Shaping an antibody against a vanilla hydrolase-domain protein

The target is an AB hydrolase-1 domain-containing protein from Vanilla planifolia, possibly just one domain of it: MEAEAISHRMAEVNGIKLHVAEKGEGPVVLFVHGFPDLWYTWRHQIVCLADRGYNAVAPDLRGYGDSDVPSELAAYSILHIVGDLVALIDSLGQDKATRKLKLHSVHHKKKKKKKP

The starting binder is an antibody Fv: VH: QVQLVESGGGLVKPGGSLRLSCVSSGFTLRYYFMSWVRQAPGGGLEWVANINGGSSRTYYVDSVKGRFTSSRDNTKNSLFLQLNSLRAEDTGIYYCTRVHDGYMNWGQGTLVTVSS VL: DVVLTQSPLSLPVILGQPASISCRSSQSVLDPLGQNTLNWFQQRPGQSPRRLIYKASNRASGVPERFSGSGSGTDFTLEISRVEAEDVGIYYCMQMGFRSSTFGQGTKVEIK

Predicted complex (target, then binder):
């Protein structure tokens, strides 16, 4: 039931394919998981924000879940990860003049992270 | 409540095979990063294998590559480790673990003894 | 790959006194986002290991405040501010990674 409410697709961005879980319409909120999680760690937040009028979007990062797994360790730099996320945001068709990107990362209940 | 119960250990001669099982409950196995860790009789811990969430891709410590195979059956909430071409140095207690950011669960372990 | 070296390997302690265990990595254990992938585990006699510290300095749920972790990159320390009888056991540092993981050799903590 919960899985039925959340949509899943493959996005080809930044030269790789990323699995993306998403729900809702409106301003984009991007959720970024950490090691060793997947989009699934955000499953409740995705539904909550979608119900509040946001387009909640949670990719599996490169090397995770159903996303592509580059073999070279050098392909896992912060620049590659940021490039993936920027390309994903661009692919969502956001009006760059009128919308703001919101980024959230929750590793633990007690921690907050800055995003690319 | 998360539970992990290992089984399938036993006494086997060098060159033999065993199949270890880990039955899980209290979570949806498909989405979680799982590991096998073994403990030698002298107390040392060694990571043996990962099986990633989503895609179920597997990774192994070099000493077991080509001999051990990890897999999961999400419909049975079960993780498996096939141990082939066993050697005396493979003797130990084998633990199944669930890894989640901020949380880690261990089973009670199953004893594998490789001896003539 | 990553090699973790613990010091000391055997640590006799006095109840109520502080204790300290070192873990040194052969290479940086920072992930691409600058977070340490270093964990500390405790294994009491006859029990499975349990995690004490993750990401070098964060206490896991249910871990007493007398345990603390510090360090970054290659040099890490686990401290017990006041040793209690229940702290007897073997302590391991572990680097946890996507494609592989590595444990230190372990430090056996015993009451003097």
């Amino acid at each position: 039931m919960e899985a039925e409410a959340i949509s899943h697709r493959m996005a080809e961005v930044n030269g790789i394919k990323l699995h993306v879980a998403e729900k809702g319409e409106g301003p984009v909120v991007l959720f970024v998981h950490g090691f060793p999680d997947l989009w699934y760690t955000w499953r409740h937040q995705i539904v909550c924000l979608a119900d509040r009028g946001y387009n909640a979007v949670a990719p599996d990062l490169r090397g995770y879940g159903d996303s592509d797994v580059p073999s070279e360790l050098a392909a896992y730099s912060i620049l590659h990860i940021v490039g993936d996320l920027v390309a994903l945001i661009d692919s969502l068709g956001q009006d760059k003049a009128t919308r703001k990107l919101k980024l959230h990362s929750v590793h633990h209940k007690k921690k907050k992270k800055k995003k690319p | 409540q998360v539970q992990l119960v290992e089984s399938g250990g036993g006494l086997v001669k060098p060159g033999g095979s065993l199949r270890l099982s880990c039955v899980s409950s209290g979570f949806t196995l498909r989405y979680y990063f799982m590991s096998w860790v073994r403990q030698a009789p002298g107390g040392g811990l060694e990571w043996v294998a990962n099986i990633n969430g989503g895609s179920s891709r597997t990774y192994y410590v070099d000493s077991v590559k080509g001999r051990f195979t990890s897999s999961r059956d999400n419909t049975k909430n079960s993780l498996f480790l096939q141990l082939n071409s066993l050697r005396a140095e493979d003797t130990g207690i084998y633990y199944c673990t669930r890894v989640h950011d901020g949380y880690m669960n261990w089973g009670q372990g199953t004893l594998v003894t490789v001896s003539s | 790959d990553v090699v973790l070296t613990q010091s000391p390997l055997s640590l006799p302690v006095i109840l109520g006194q502080p204790a300290s265990i070192s873990c040194r990595s052969s290479q940086s254990v920072l992930d691409p986002l600058g977070q340490n992938t270093l964990n500390w585990f405790q294994q009491r006699p006859g029990q499975s290991p349990r995690r004490l510290i993750y990401k070098a300095s964060n206490r896991a749920s249910g871990v007493p405040e007398r345990f603390s972790g510090s360090g970054s990159g290659t040099d890490f320390t686990l401290e017990i501010s006041r040793v209690e009888a229940e702290d007897v056991g073997i302590y391991y540092c572990m680097q946890m990674g996507f494609r592989s993981s590595t444990f230190g050799q372990g430090t056996k903590v015993e009451i003097k």

The site combines target loops, including F35 to D37 and G63 to V69, with helical residues such as W39, Y40 and I81. Target F35 sits against heavy-chain F33 and light-chain M96 and F98. Heavy-chain Y31 lies on target W39 and Y40, light-chain P32 meets target Y76 and I81, and CDR-H3 reaches target P36, D37, H107 and H108.

Residues are numbered sequentially along each chain, not by an antibody scheme. Every structure and every verdict on binding here comes from computation rather than experiment.

Round 1. Heavy-chain Y31E with light-chain G97H is predicted to weaken binding greatly. The first substitution replaces the ring on target W39 and Y40 with a charge, and the second adds bulk beside target F35. The variant cannot be placed reliably on the target, and either change could be responsible.

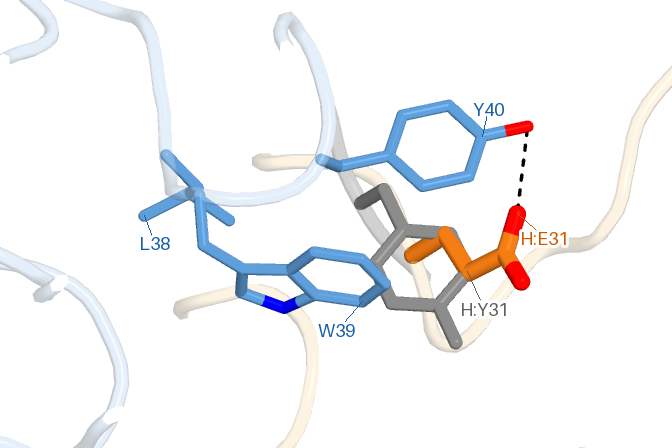
Heavy-chain Y31E beside target L38, W39 and Y40, with the old side chain in gray, the new one in orange and target residues in blue. Throughout, dashed lines are the polar contacts of just the one model drawn; the text goes by what most predictions agree on, which may be fewer bonds.

Round 2. Heavy-chain V99A and H100N, in CDR-H3, are predicted to be harmless but bring no gain, so neither is kept. Alanine only grazes target P36, where valine packs, and asparagine loses histidine's hydrogen bond to target D37. Both contacts appear dispensable.

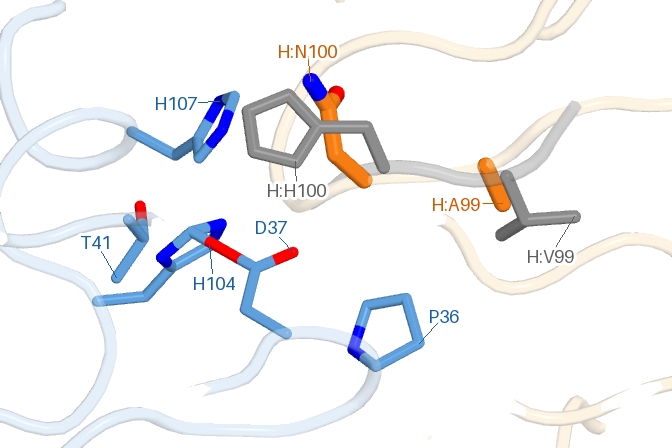
Heavy-chain V99A and H100N near target P36, D37 and H107.

Round 3. Heavy-chain R30S plus light-chain G97Q ranks far lower. The original residues only brush target D66 and F35, respectively, and no dependable complex emerges. Light-chain position 97 may need glycine's small size or flexibility, though neither replacement is tested alone.

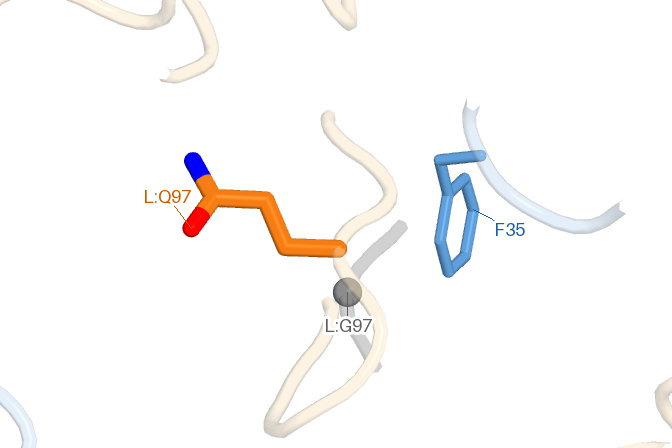
Light-chain G97Q next to target F35.

Round 4. Light-chain P32R and Q35N, in CDR-L1, give a predicted loss. Arginine stays against target Y76 and hydrogen-bonds to its backbone, but gives up proline's contact with target I81. Asparagine adds a hydrogen bond to target S105. The new polar contacts may not repay the loss of proline's rigidity and nonpolar packing.

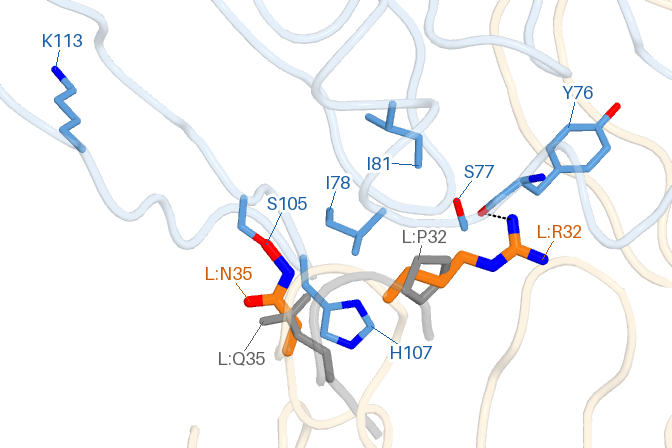
Light-chain P32R and Q35N with target Y76, I81 and S105.

Round 5. With heavy-chain G54R and S55I, predicted affinity falls sharply. The small CDR-H2 originals skim the surface around target L38, G65 and D66. Larger side chains may crowd this spot, although the modelled complex is too uncertain to show it.

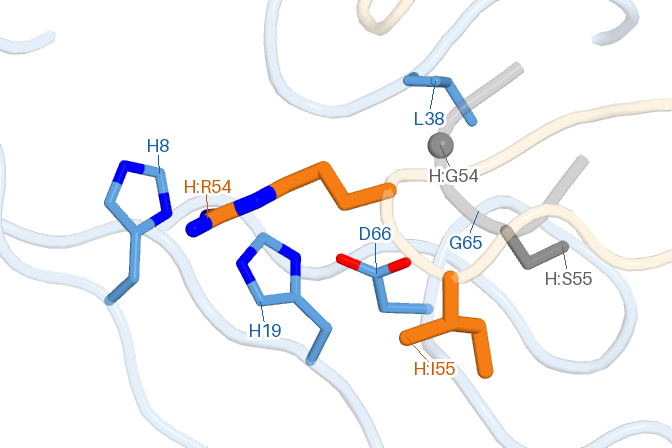
Heavy-chain G54R and S55I near target L38, G65 and D66.

Round 6. Heavy-chain Y31T and light-chain Y54F bring a large predicted loss, with no trustworthy binding geometry. The light-chain tyrosine is a framework residue without steady target contact. Suspicion therefore leans toward heavy-chain position 31, where threonine offers target W39 and Y40 much less surface.

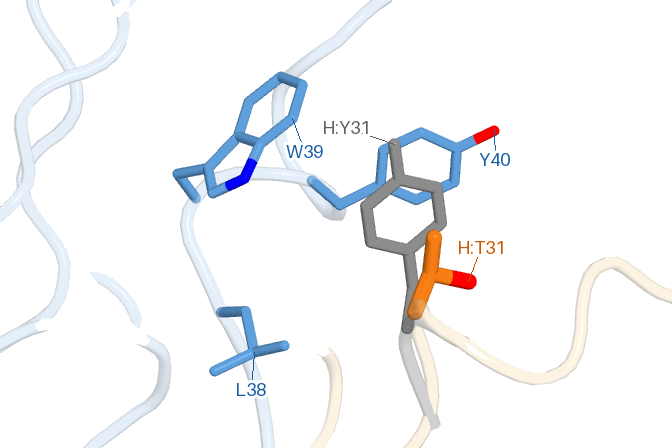
Heavy-chain Y31T beside target L38, W39 and Y40.

Round 7. Heavy-chain Y103F ranks far lower. It removes just a hydroxyl from a CDR-H3 residue at the fringe of target H108 and K109, yet the antibody's placement becomes uncertain. The contacts do not explain so large an effect.

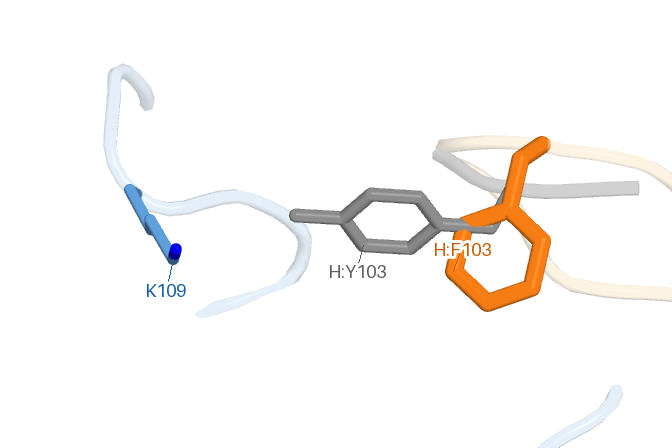
Heavy-chain Y103F near target K109, laid onto the earlier design's pose.

Round 8. Heavy-chain H100T with G102R is predicted to strengthen binding, and this variant replaces the starting design as the baseline. Threonine loses the hydrogen bond to target D37, while position 102 makes no lasting target contact before or after. Elsewhere, light-chain R99 settles against target L73. The benefit may be indirect, perhaps through the shape of CDR-H3.

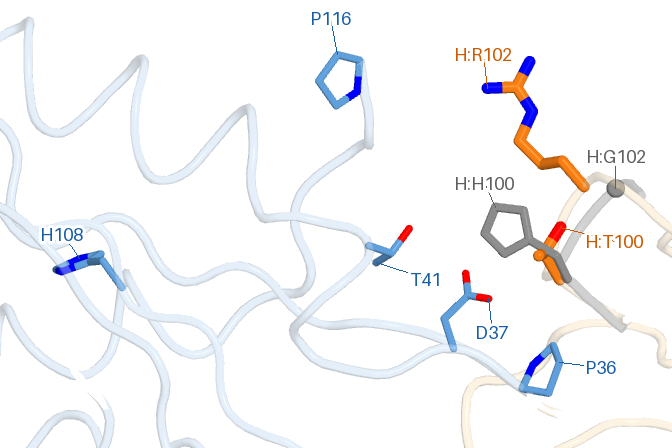
Heavy-chain H100T and G102R with target P36, D37 and H108.

Round 9. Heavy-chain F33I and S55Q are predicted to be very harmful. Isoleucine keeps the contact with target P36 but loses target F35, and glutamine trades a faint touch on target G65 for one on D66. The antibody shifts, gaining light-chain contacts with target Y76 and I78. These may be poor compensation for the lost aromatic pairing.

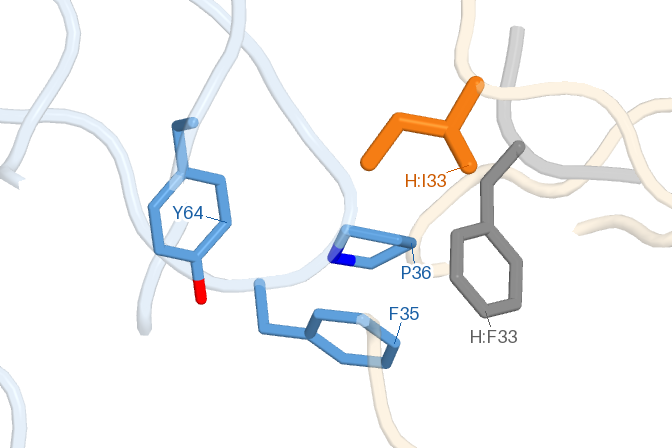
Heavy-chain F33I beside target F35, P36 and Y64.

Round 10. Predicted affinity rises with heavy-chain Y32M and V99S, and both join the baseline. Their own packing, on target Y40 and P36 respectively, becomes lighter. However, heavy-chain Y31 now reaches target L38, and heavy-chain R57 hydrogen-bonds to the backbone of target G65. Slimmer side chains may let other residues seat better.

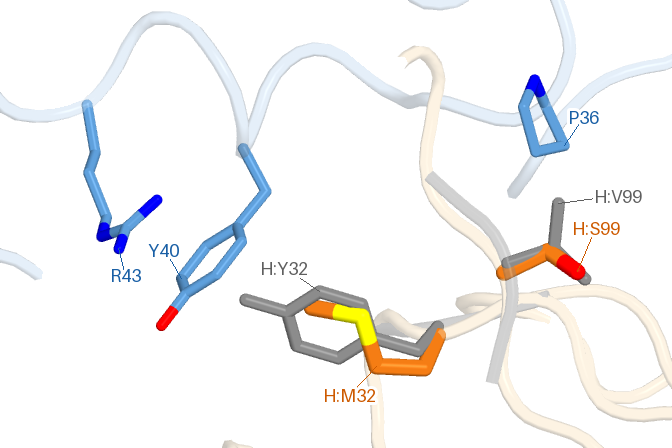
Heavy-chain Y32M and V99S near target P36, Y40 and R43.

Round 11. Heavy-chain Y31A with light-chain L33F ranks far below the baseline. Alanine removes the ring spanning target L38, W39 and Y40, while phenylalanine enlarges a residue resting on target I78. Lost packing and crowding are both plausible, and there is no reliable structure to distinguish them.

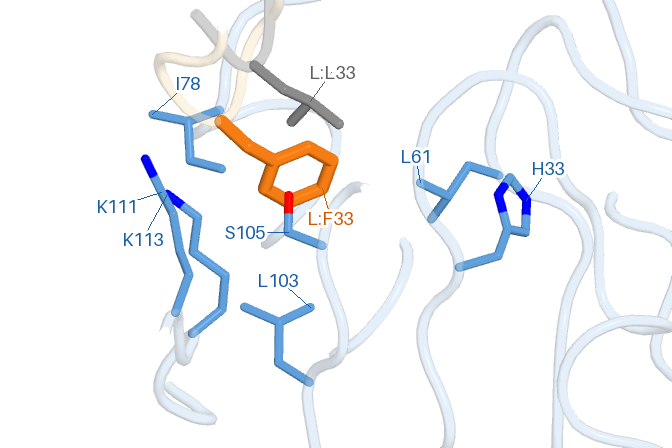
Light-chain L33F among target H33, L61, I78 and L103.

Round 12. Heavy-chain G53A leaves predicted affinity about level and is not kept. The added methyl group in CDR-H2 presses on target L38, which glycine hardly reaches, but heavy-chain Y31 loses its hold on that same residue. One contact seems simply to replace another.

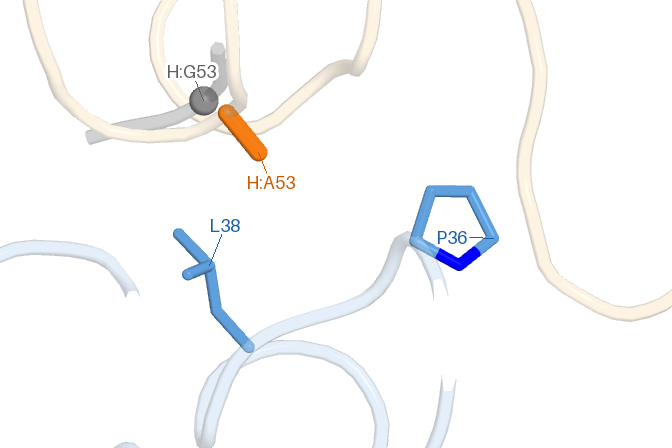
Heavy-chain G53A next to target P36 and L38.

Round 13. Heavy-chain Y31E and R57N are predicted to weaken binding severely. Glutamate stays on target W39 and Y40, even hydrogen-bonding to W39, but loses L38. The shorter asparagine gives up arginine's hydrogen bonds to the target backbone at G63 and G65, and most of its contact with V69. The antibody shifts, and a new salt bridge between heavy-chain R30 and target D66 does not rescue it.

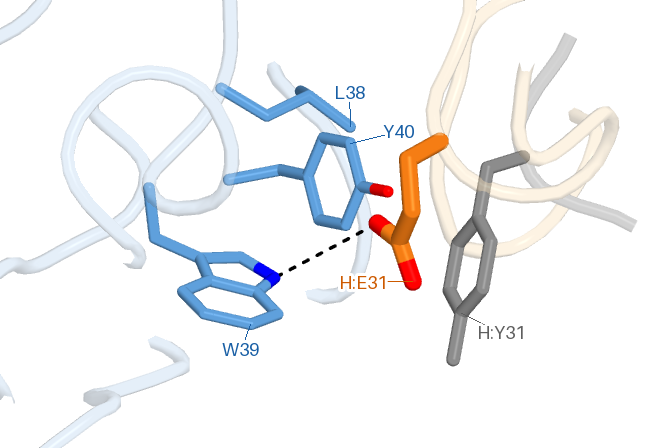
Heavy-chain Y31E with target L38, W39 and Y40.

Round 14. Heavy-chain M32P and G54R produce a steep predicted loss and no well-defined complex. The outgoing residues touch target Y40 and L38 only lightly, so the cause may be loop shape or space: proline constrains CDR-H1, and arginine again replaces a CDR-H2 glycine.

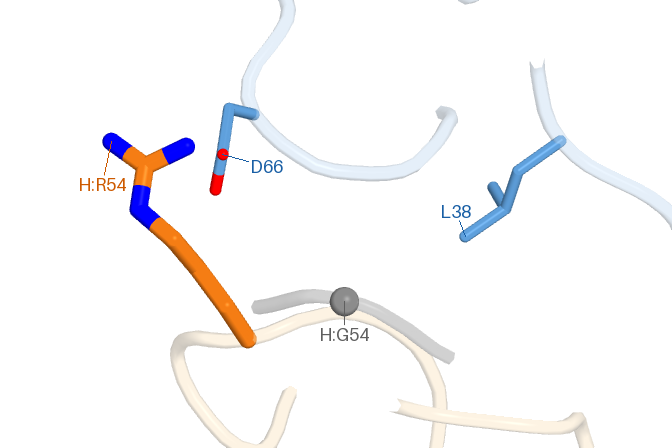
Heavy-chain G54R near target L38 and D66, laid onto the earlier design's pose.

Round 15. Heavy-chain Y31M ranks lower. Methionine keeps target Y40 but loses L38 and W39, while heavy-chain R30 gains a salt bridge to target D66. This substitution isolates position 31 and suggests that hydrophobicity alone is not enough there: the patch seems to suit a broad ring.

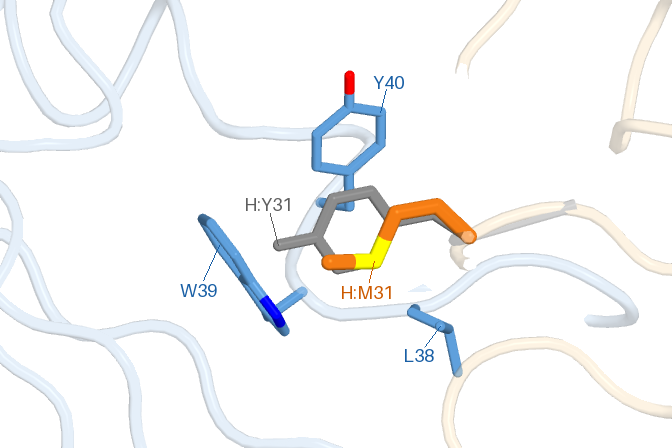
Heavy-chain Y31M beside target L38, W39 and Y40.

Round 16. Light-chain F98L is predicted to be helpful and enters the baseline. Leucine holds target F35 and Y64 while releasing G63, and neighbouring light-chain R99 gains a hydrogen bond to the backbone of target S71. A smaller hydrophobic residue may let CDR-L3 settle more favourably.

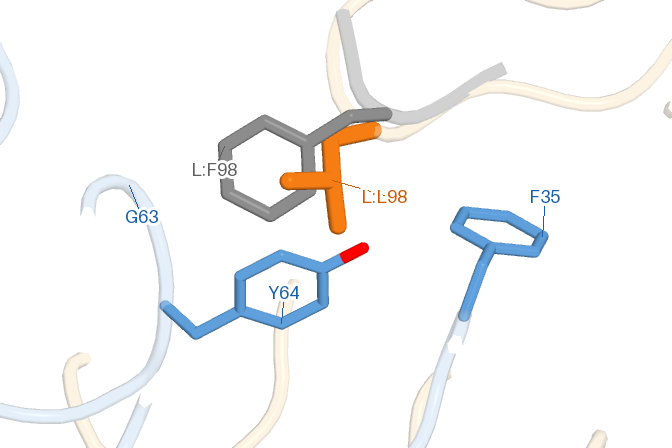
Light-chain F98L with target F35, G63 and Y64.

Round 17. With light-chain L98I and R99P, predicted affinity falls. Isoleucine retains target F35 but loses Y64. Proline cannot supply arginine's hydrogen bonds to target Y76 and the backbone of P70 and S71, and light-chain P32 also slips off target I81. Either substitution could contribute, and neither is kept.

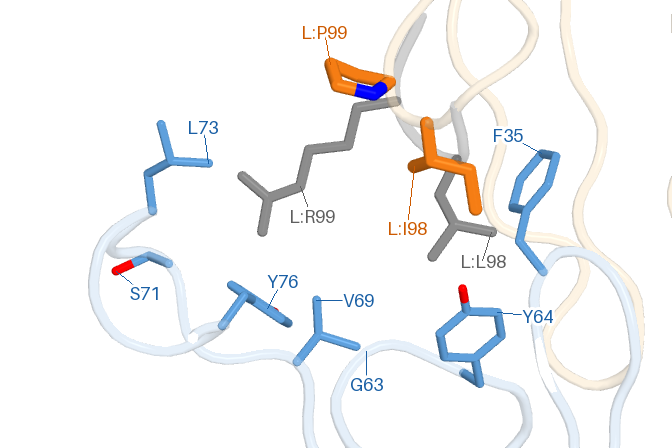
Light-chain L98I and R99P near target F35, Y64, S71 and Y76.

The best design is the baseline from round 16, carrying heavy-chain Y32M, V99S, H100T and G102R, and light-chain F98L. It ranks far higher than the start and has a confidently predicted interface.

Its sequence is: VH: QVQLVESGGGLVKPGGSLRLSCVSSGFTLRYMFMSWVRQAPGGGLEWVANINGGSSRTYYVDSVKGRFTSSRDNTKNSLFLQLNSLRAEDTGIYYCTRSTDRYMNWGQGTLVTVSS VL: DVVLTQSPLSLPVILGQPASISCRSSQSVLDPLGQNTLNWFQQRPGQSPRRLIYKASNRASGVPERFSGSGSGTDFTLEISRVEAEDVGIYYCMQMGLRSSTFGQGTKVEIK

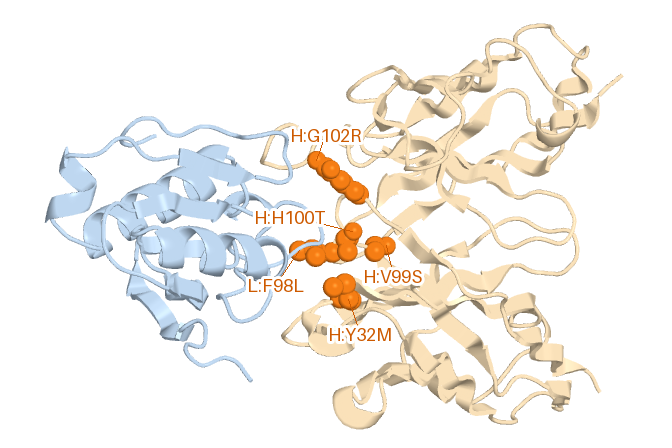
The final complex, with the target in pale blue, the binder in pale orange and side chains that differ from the start as orange spheres.

For this target, the predictions favour covering two largely nonpolar patches. Target L38, W39 and Y40 suit an aromatic ring at heavy-chain 31, supported at Y40 by packing from heavy-chain M32 and a hydrogen bond from heavy-chain T28. Target F35, P36 and Y64 suit a cluster of heavy-chain F33 and light-chain M96 and L98, with leucine preferred to phenylalanine at the last position. Light-chain P32 and L33 extend the packing to target I81.

Around these patches, the favoured design uses long hydrogen-bond donors, heavy-chain R57 and light-chain R99, to reach the target's loop backbone. Small polar residues suffice at heavy-chain 99 and 100, although their predicted gains are shared with M32 and R102 on the same chain.

The predictions argue against removing the ring at heavy-chain 31 or the hydroxyl of heavy-chain Y103. On the less certain evidence of paired substitutions, they also discourage bulk at heavy-chain G54 and light-chain G97, and replacing heavy-chain F33, light-chain P32 or either backbone-binding arginine. An extra hydrogen bond or salt bridge is not expected to help when it costs established packing.